# Reshaping a nanobody against a cyanobacterial single-strand-binding protein

Our target is single-strand-binding protein from Cyanophyceae: MNLCILQAEIMQEPQLRYTPDNQLAVTDMLVQFPGLRPDDPQGRLKVVAWGGLAEQSVKQFKTGDQVLIEGRLGMVKVDLPGGSRTTRAELTAARIFPVQVGESVGGEAVPPAAPVATSAPSPTPVTDEPGADSTPF

Our starting nanobody, numbered sequentially along its chain, is: QVQLAESGGGLVQPGGSLRLSCSASGGTFSEYALGWYRQAPGKQRELVASILDYVEPYTNYADSVKGRFTISRDNVEKRVYLEMNNLKPEDTAVYYCNAYYGGRFYWGQGTQVTVSS

Here is the predicted structure of the unmutated complex.
């Protein structure tokens, strides 16, 4: 059986390309994941998606996204700068799921919405932007 | 703390060439996901080329620049380059060096490239 399930971080935004005969969509991405032990260096792996998954992936995923990848691990021969050849691992994705990073917000106790003030003039209040560097001016 | 500085922009005629350079300091350069982005007036910033260290240099290019532009990196000098050949008026933009490192994006100040007939 050749089944690999990997949670990883996208290190480079996927880009869509087509085979030379223009028949099949393909995308590549490089992902990063933790080593087997806490002290191990992070690993890097090329992930390839084909067809509809390739088209969906470039619309959905960007650098920094955490993903869960299900696919098959393979070995590919590559040419190095300077003319030598080597073999590298490559994961051919069957499915790619977004993973939510961060803590779950305790969602059950949404405070009841207080009514907004009914007579507030509203045309130009400064809107607060959560999570952004907001300068008041 | 990663700091990036671009150079090599300027005015060039169509069909001409330019080489952009970006120096990096801070962090561990070999771990950077490096790229060049560009932003033309009234358009969103777009990826031009990217490069990561892997078994081989792992590079991606926007379709509009394939075959004309080449990204490379020098881990000794801690630089990333964009060699731009056969320049066209649509390549006119501010070009930004970019690094992704430690879960964060870092940007240079940008260098203007203008291609006019």
């Amino acid at each position: 059986m050749n089944l690999c399930i990997l949670q990883a971080e996208i290190m480079q935004e996927p880009q869509l390309r087509y085979t030379p005969d223009n028949q099949l969509a393909v995308t590549d991405m490089l992902v990063q994941f933790p080593g087997l032990r806490p002290d191990d260096p992070q690993g890097r792996l090329k992930v390839v998606a084909w067809g509809g998954l390739a088209e969906q992936s470039v619309k959905q995923f960007k650098t920094g996204d955490q993903v869960l990848i299900e696919g098959r691990l393979g070995m590919v021969k590559v040419d190095l700068p300077g003319g030598s050849r080597t073999t590298r691992a490559e994961l051919t994705a069957a499915r790619i799921f977004p993973v939510q990073v961060g803590e779950s917000v305790g969602g059950e106790a949404v405070p009841p919405a207080a009514p907004v003030a009914t007579s507030a003039p509203s045309p130009t209040p400064v809107t607060d932007e959560p999570g952004a560097d907001s300068t008041p001016f | 703390q990663v700091q990036l500085a671009e150079s090599g922009g300027g005015l060039v005629q169509p069909g001409g060439s330019l080489r952009l350079s970006c120096s990096a300091s801070g962090g561990t350069f070999s771990e950077y996901a490096l790229g060049w982005y560009r932003q033309a007036p009234g358009k969103q910033r777009e990826l031009v080329a990217s490069i990561l260290d892997y078994v081989e240099p792992y590079t991606n290019y926007a379709d509009s620049v394939k075959g004309r532009f080449t990204i490379s990196r020098d881990n000794v000098e801690k630089r990333v380059y964009l060699e731009m050949n056969n320049l066209k008026p649509e390549d006119t933009a501010v070009y930004y060096c970019n690094a992704y490192y430690g879960g964060r994006f870092y940007w240079g100040q940008g260098t203007q490239v203008t291609v006019s007939s």

Every structure here is a computer model, and every effect on binding is predicted from those models rather than measured.

## 1. Y54V, Y100A and F105T

We begin with three binder aromatics. Tyr54 lies against target Leu30, Arg44, Leu45, Lys46 and Arg88, and hydrogen-bonds to the target backbone at Lys46 and Ala89. Tyr100 hydrogen-bonds to target Glu9, and Phe105 touches target Thr63.

The variant ranks lower than the start, which remains our parent, the best design so far. No reliable pose emerges, perhaps because the smaller side chains leave too much surface uncovered.

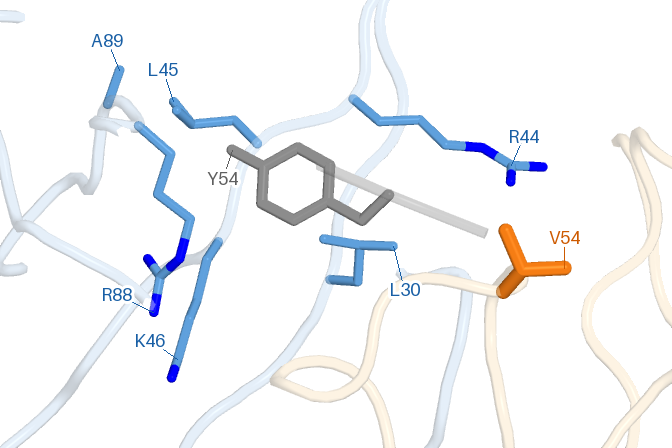
Y54V, overlaid near target Leu30 and Lys46, with the old side chain gray, the new orange and the target blue. Only one of the repeated predictions is pictured each time, with dashes for its possible hydrogen bonds; a bond that most other predictions lack is treated as absent in the text.

## 2. P57S and Y100K

Binder Pro57 has no steady partner, while Tyr100 covers target Glu9, Met11, Thr63 and Gly64.

This pair underperforms in silico and cannot be placed confidently. Lysine might seem a natural partner for glutamate, but it probably cannot replace a ring's broad packing.

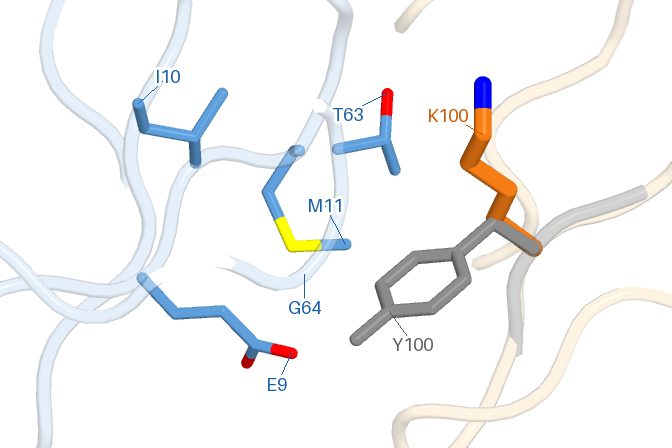
Y100K, overlaid beside target Glu9, Met11 and Thr63.

## 3. S50D and Y54F

Binder Ser50 hydrogen-bonds to target Gln12, and Tyr54 to the target backbone.

The result ranks far lower, with no dependable pose. Phenylalanine keeps the ring but lacks the hydrogen-bonding hydroxyl. That loss, or the cost of burying aspartate's charge, could be responsible.

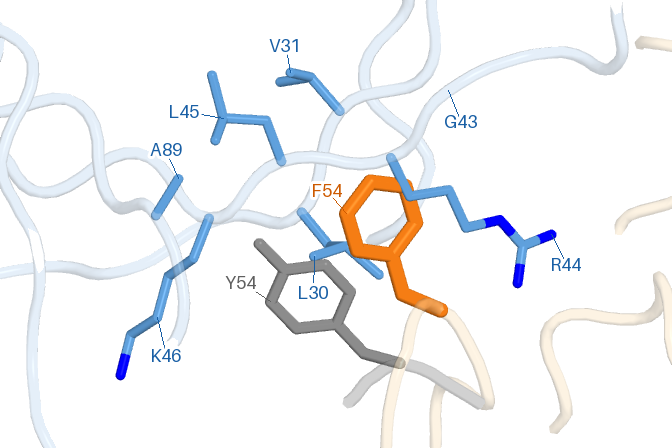
Y54F, overlaid among target Leu30, Lys46 and Ala89.

## 4. L52T, V55K and Y58R

In the binder's CDR2 loop, Leu52 touches target Met11, Gln12 and Leu30, and Val55 meets target Arg88. Tyr58 spans target Gln12, Asp28, Met29, Leu30 and Lys46.

This round underperforms badly, leaving the placement uncertain. Threonine offers less hydrophobic surface, and the target's lysine and arginine may repel the new positive charges.

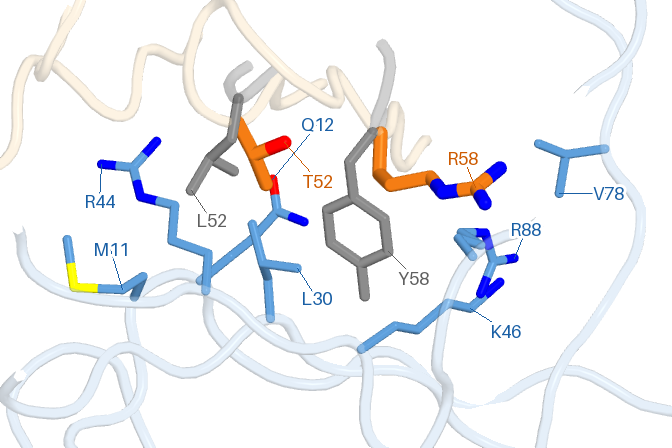
Y58R and L52T, overlaid near target Met11, Leu30 and Lys46.

## 5. S50N and Y101G

Binder Ser50 both touches and hydrogen-bonds to target Gln12, whereas Tyr101 has no lasting contact.

The pair ranks higher and becomes the parent. In a shifted pose, Asn50 rests against target Gln12 without the hydrogen bond, and Gly101 finds no steady partner. These contacts don't explain the gain, though glycine may let the CDR3 loop settle differently.

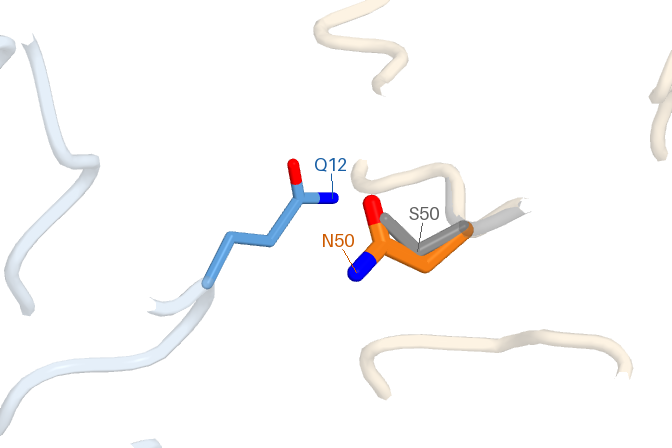
S50N beside target Gln12, with the old binder laid onto the new pose.

## 6. R104T and F105H

In CDR3, Arg104 makes no consistent contact, and Phe105 leans on target Thr63.

Together, these swaps underperform the parent. The pose moves, yet His105 still meets target Thr63 and Thr104 remains unengaged, so the cause is unclear.

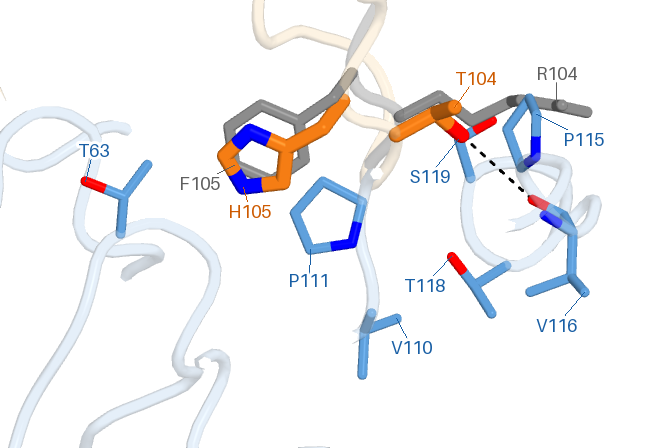
F105H and R104T, with target Thr63, Val110 and Pro111.

## 7. V55L and G103R

Binder Val55 sits against target Arg88, while Gly103 just grazes target Glu9.

The variant ranks lower. Leu55 adds target Val78, Arg103 brushes target Glu9 and Val101, and Asn50 gains a hydrogen bond to target Gln12. But as the binder shifts, Tyr54 loses both bonds to the target backbone and its packing against target Lys46, which may outweigh those additions.

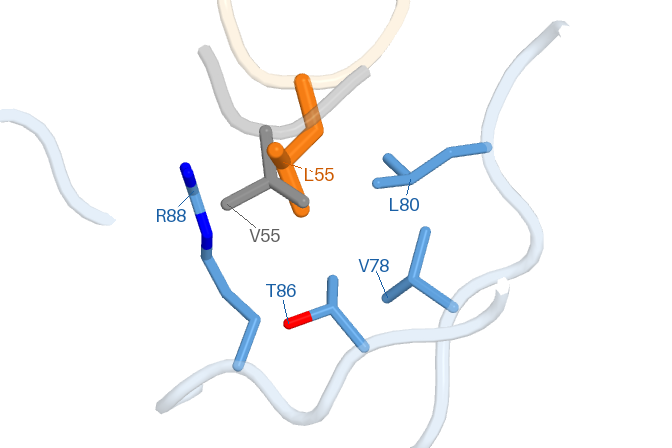
V55L among target Val78, Leu80, Thr86 and Arg88.

## 8. L52D, Y54V and V55M

Binder Leu52 and Tyr54 share target Leu30 and Arg44, with Val55 alongside on target Arg88.

Here the ranking falls sharply, and no convincing pose appears. A likely problem is putting a charge on a hydrophobic patch while also removing the tyrosine's packing and bonds.

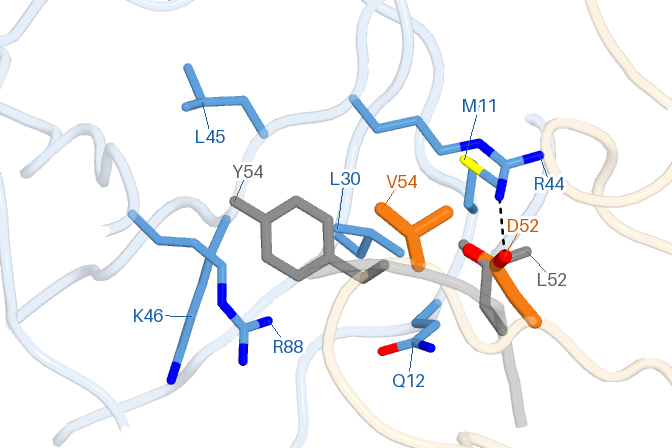
Y54V and L52D near target Met11, Leu30 and Arg44.

## 9. N50S, D53N and R104V

Binder Asn50 touches target Gln12, Asp53 bonds through its backbone to target Arg44, and Arg104 has no regular partner.

The trio ranks far lower, without a trustworthy pose. Asparagine could keep a backbone bond, so losing the negative charge near target Arg44 may matter, but we can't separate the three swaps.

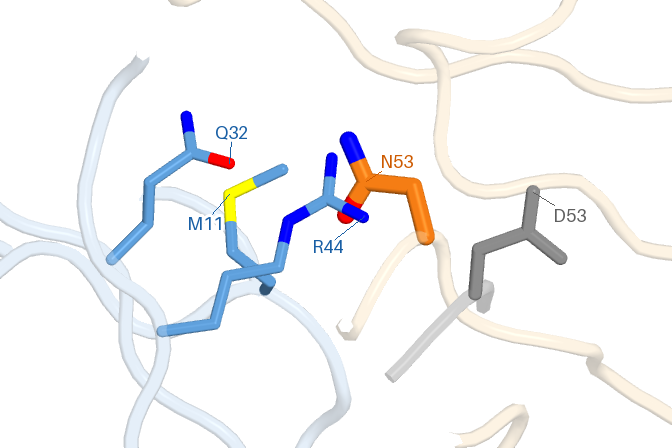
D53N, overlaid near target Met11, Gln32 and Arg44.

## 10. L52I and V55L

Binder Leu52 covers target Met11, Gln12, Leu30 and Arg44, and Val55 contacts target Arg88.

The parent outperforms this variant. Both new side chains keep those partners, but the pose shifts and Tyr54 loses its bond to the backbone of target Lys46. That echoes round 7 and casts suspicion on the shared V55L swap.

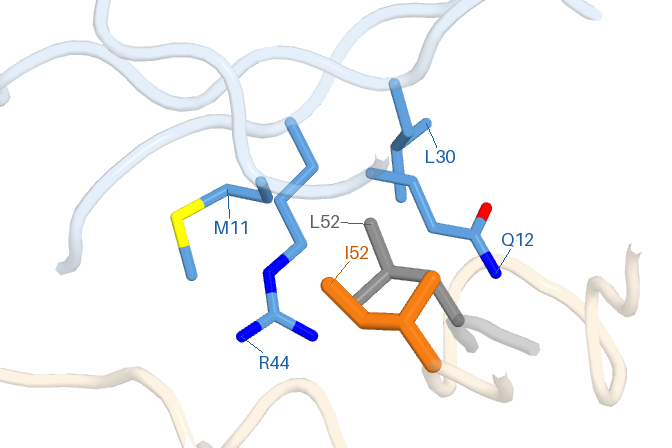
L52I among target Met11, Gln12, Leu30 and Arg44.

## 11. A33L, Y58V and G103R

Binder Ala33 scarcely reaches target Met11, and Gly103 skims target Glu9. Tyr58 lies across target Gln12, Met29, Leu30 and Lys46 and hydrogen-bonds to target Asp28.

This combination outperforms the parent in silico, so we carry all three forward. Leu33 now packs against target Met11 and Gln12. Val58 keeps only target Leu30 and Gln12, including its backbone bond to the latter, while Arg103 stays peripheral. As the pose adjusts, Asn50 trades packing for a hydrogen bond to target Gln12, and the Tyr61 backbone bonds to target Gln15. Better coverage of the methionine plausibly contributes.

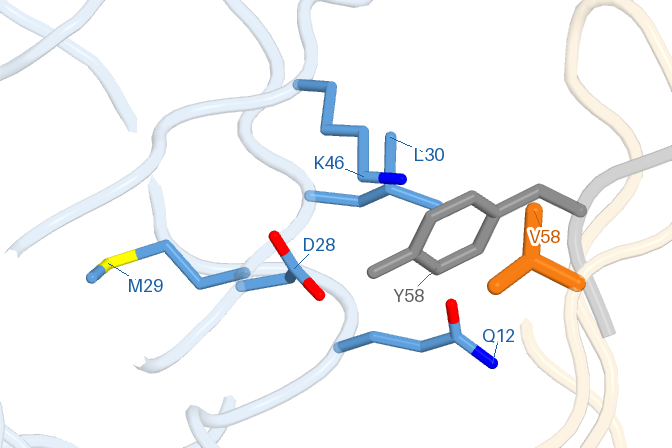
Y58V beside target Gln12, Asp28 and Leu30.

## 12. L33V and V58Y

Binder Leu33 rests on target Met11 and Gln12, and Val58 on target Gln12 and Leu30.

These swaps rank far lower. Yet Val33 keeps the same partners, and Tyr58 recovers target Asp28 and Lys46, so more contacts need not mean a better design. Perhaps the longer side chain at 33 and the smaller one at 58 fit better together.

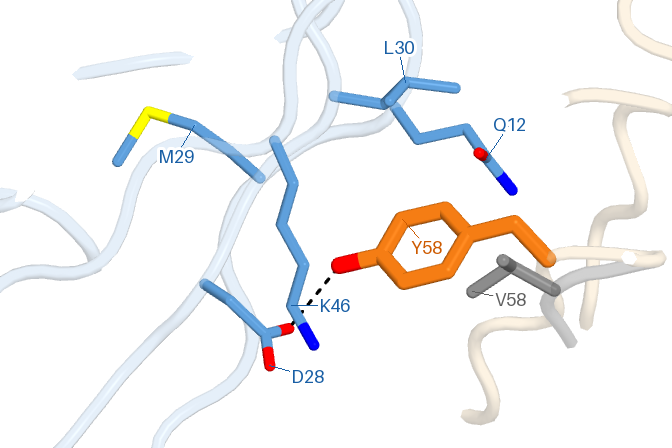
V58Y beside target Gln12, Asp28 and Lys46.

## 13. L33E, L52F and V55L

Binder Leu33 and Leu52 both meet target Met11 and Gln12. Val55 now touches target Val78 and Arg88.

The variant underperforms by a wide margin, and its pose is unresolved. A charge and a bulky ring may both fit poorly around the methionine.

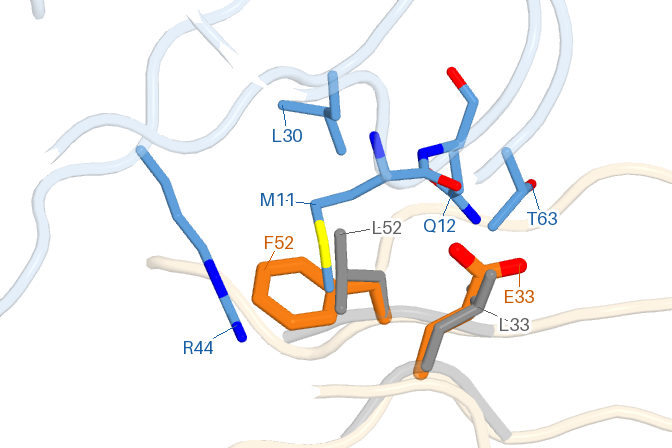
L52F and L33E, overlaid near target Met11, Gln12 and Leu30.

## 14. L33D and Y100N

Binder Leu33 and Tyr100 share target Met11, and the tyrosine also bonds to target Glu9.

We get a far lower ranking and no secure placement. Short, polar replacements probably strip the methionine of its hydrophobic cover.

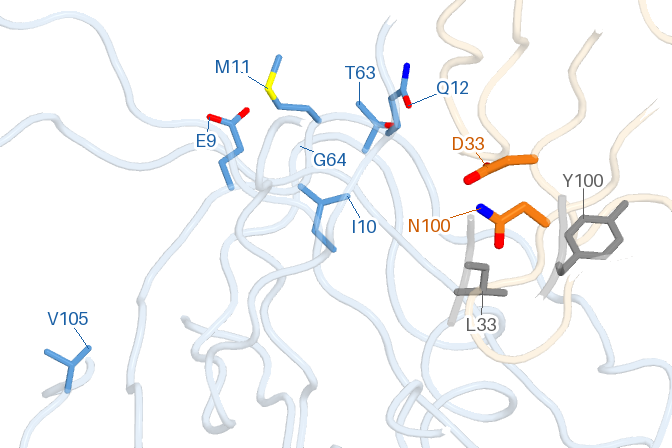
Y100N and L33D near target Glu9, Met11 and Gln12.

## 15. V55I and G101R

Binder Val55 lies against target Val78 and Arg88, while Gly101 has no stable contact.

This round ranks lower. Ile55 retains only target Arg88, and Arg101 gains no steady partner. Tyr54 loses target Leu45 and both bonds to the target backbone, again suggesting that extra bulk at 55 unsettles its neighbor.

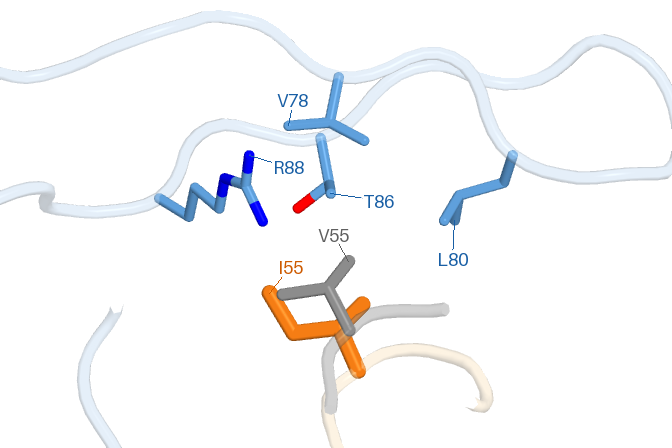
V55I among target Val78, Leu80, Thr86 and Arg88.

## 16. L52I and F105H

Binder Leu52 contacts target Met11, Gln12, Leu30 and Arg44, and Phe105 touches target Thr63.

The pair outperforms the parent and replaces it. In the shifted pose, Ile52 keeps the same partners, His105 has no steady contact, and Val58 leaves target Leu30. None of that explains the gain. Both swaps appeared in lower-ranked variants earlier, so their effects may depend on the surrounding sequence.

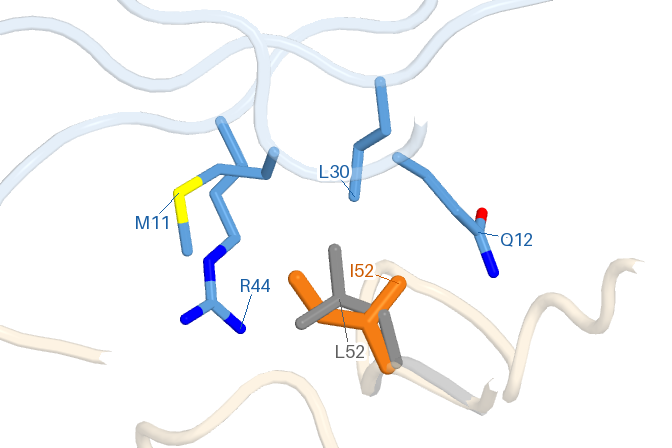
L52I against target Met11, Gln12, Leu30 and Arg44.

## 17. Y54D, Y100L and R103E

Binder Tyr54 bonds to the target backbone, Tyr100 bonds to target Glu9, and Arg103 lightly brushes target Glu9, Gly64 and Gln66.

The variant ranks far below the parent, with no clear pose. Losing both rings is a likely cause, and target Glu9 may also repel the new glutamate.

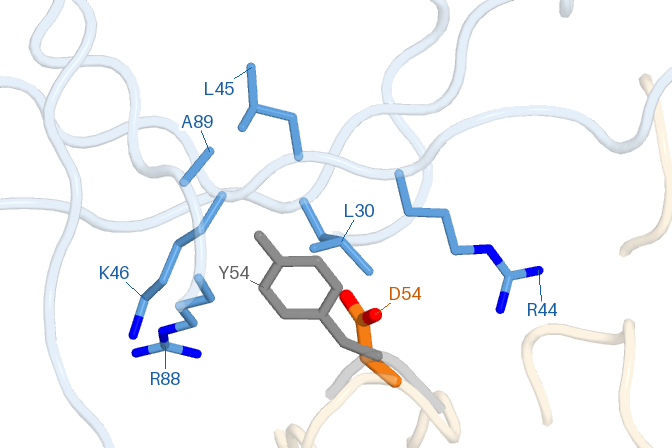
Y54D, overlaid among target Leu30, Arg44, Lys46 and Arg88.

## 18. L33E, V55R and Y100R

Binder Leu33 and Tyr100 help cover target Met11, while Val55 rests on target Arg88.

This set underperforms heavily and yields no reliable placement. Charges probably suit the methionine poorly, and Arg55 would face another arginine.

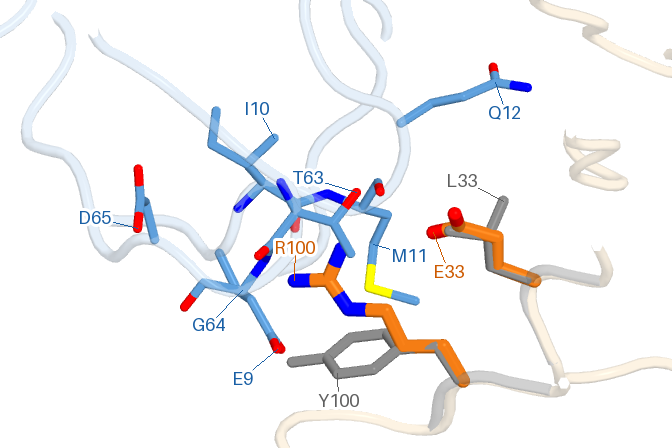
Y100R and L33E, overlaid near target Glu9, Met11 and Gln12.

## What this target wants

The best design comes from round 16 and carries A33L, S50N, L52I, Y58V, Y101G, G103R and F105H. It ranks far higher than the start, and its predicted interface is moderately confident.

Its sequence is: QVQLAESGGGLVQPGGSLRLSCSASGGTFSEYLLGWYRQAPGKQRELVANIIDYVEPVTNYADSVKGRFTISRDNVEKRVYLEMNNLKPEDTAVYYCNAYGGRRHYWGQGTQVTVSS

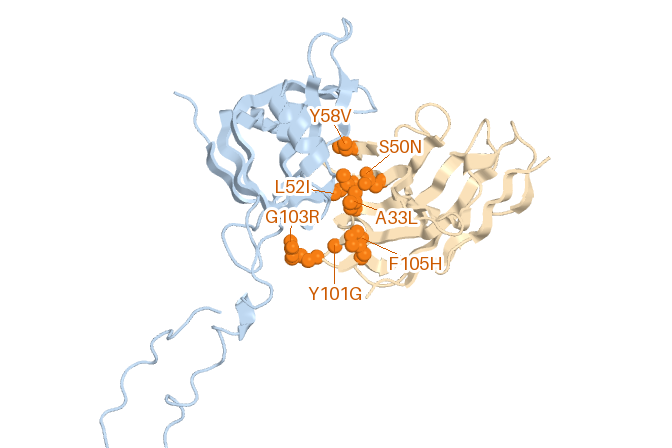
The final complex, with the target pale blue, the binder pale orange and the changed side chains as orange spheres.

The predictions favor tyrosines at binder positions 54 and 100, combining broad packing with hydrogen bonds to the target backbone and target Glu9, respectively. They favor aliphatic side chains around target Met11 and Leu30, here Leu33 and Ile52, with compact valines at 55 and 58.

Polar contacts complete the modelled interface. Binder Asn50 bonds to target Gln12, Asn60 bonds to the backbone of target Glu13, and Glu56 forms a salt bridge with target Arg88. The binder's own backbone engages target Gln12, Gln15 and Arg44.

The predictions disfavor replacing either tyrosine, enlarging Val55, or putting acidic residues at binder positions 33, 50 or 52. Every round combines swaps, so these preferences are inferred from patterns across variants.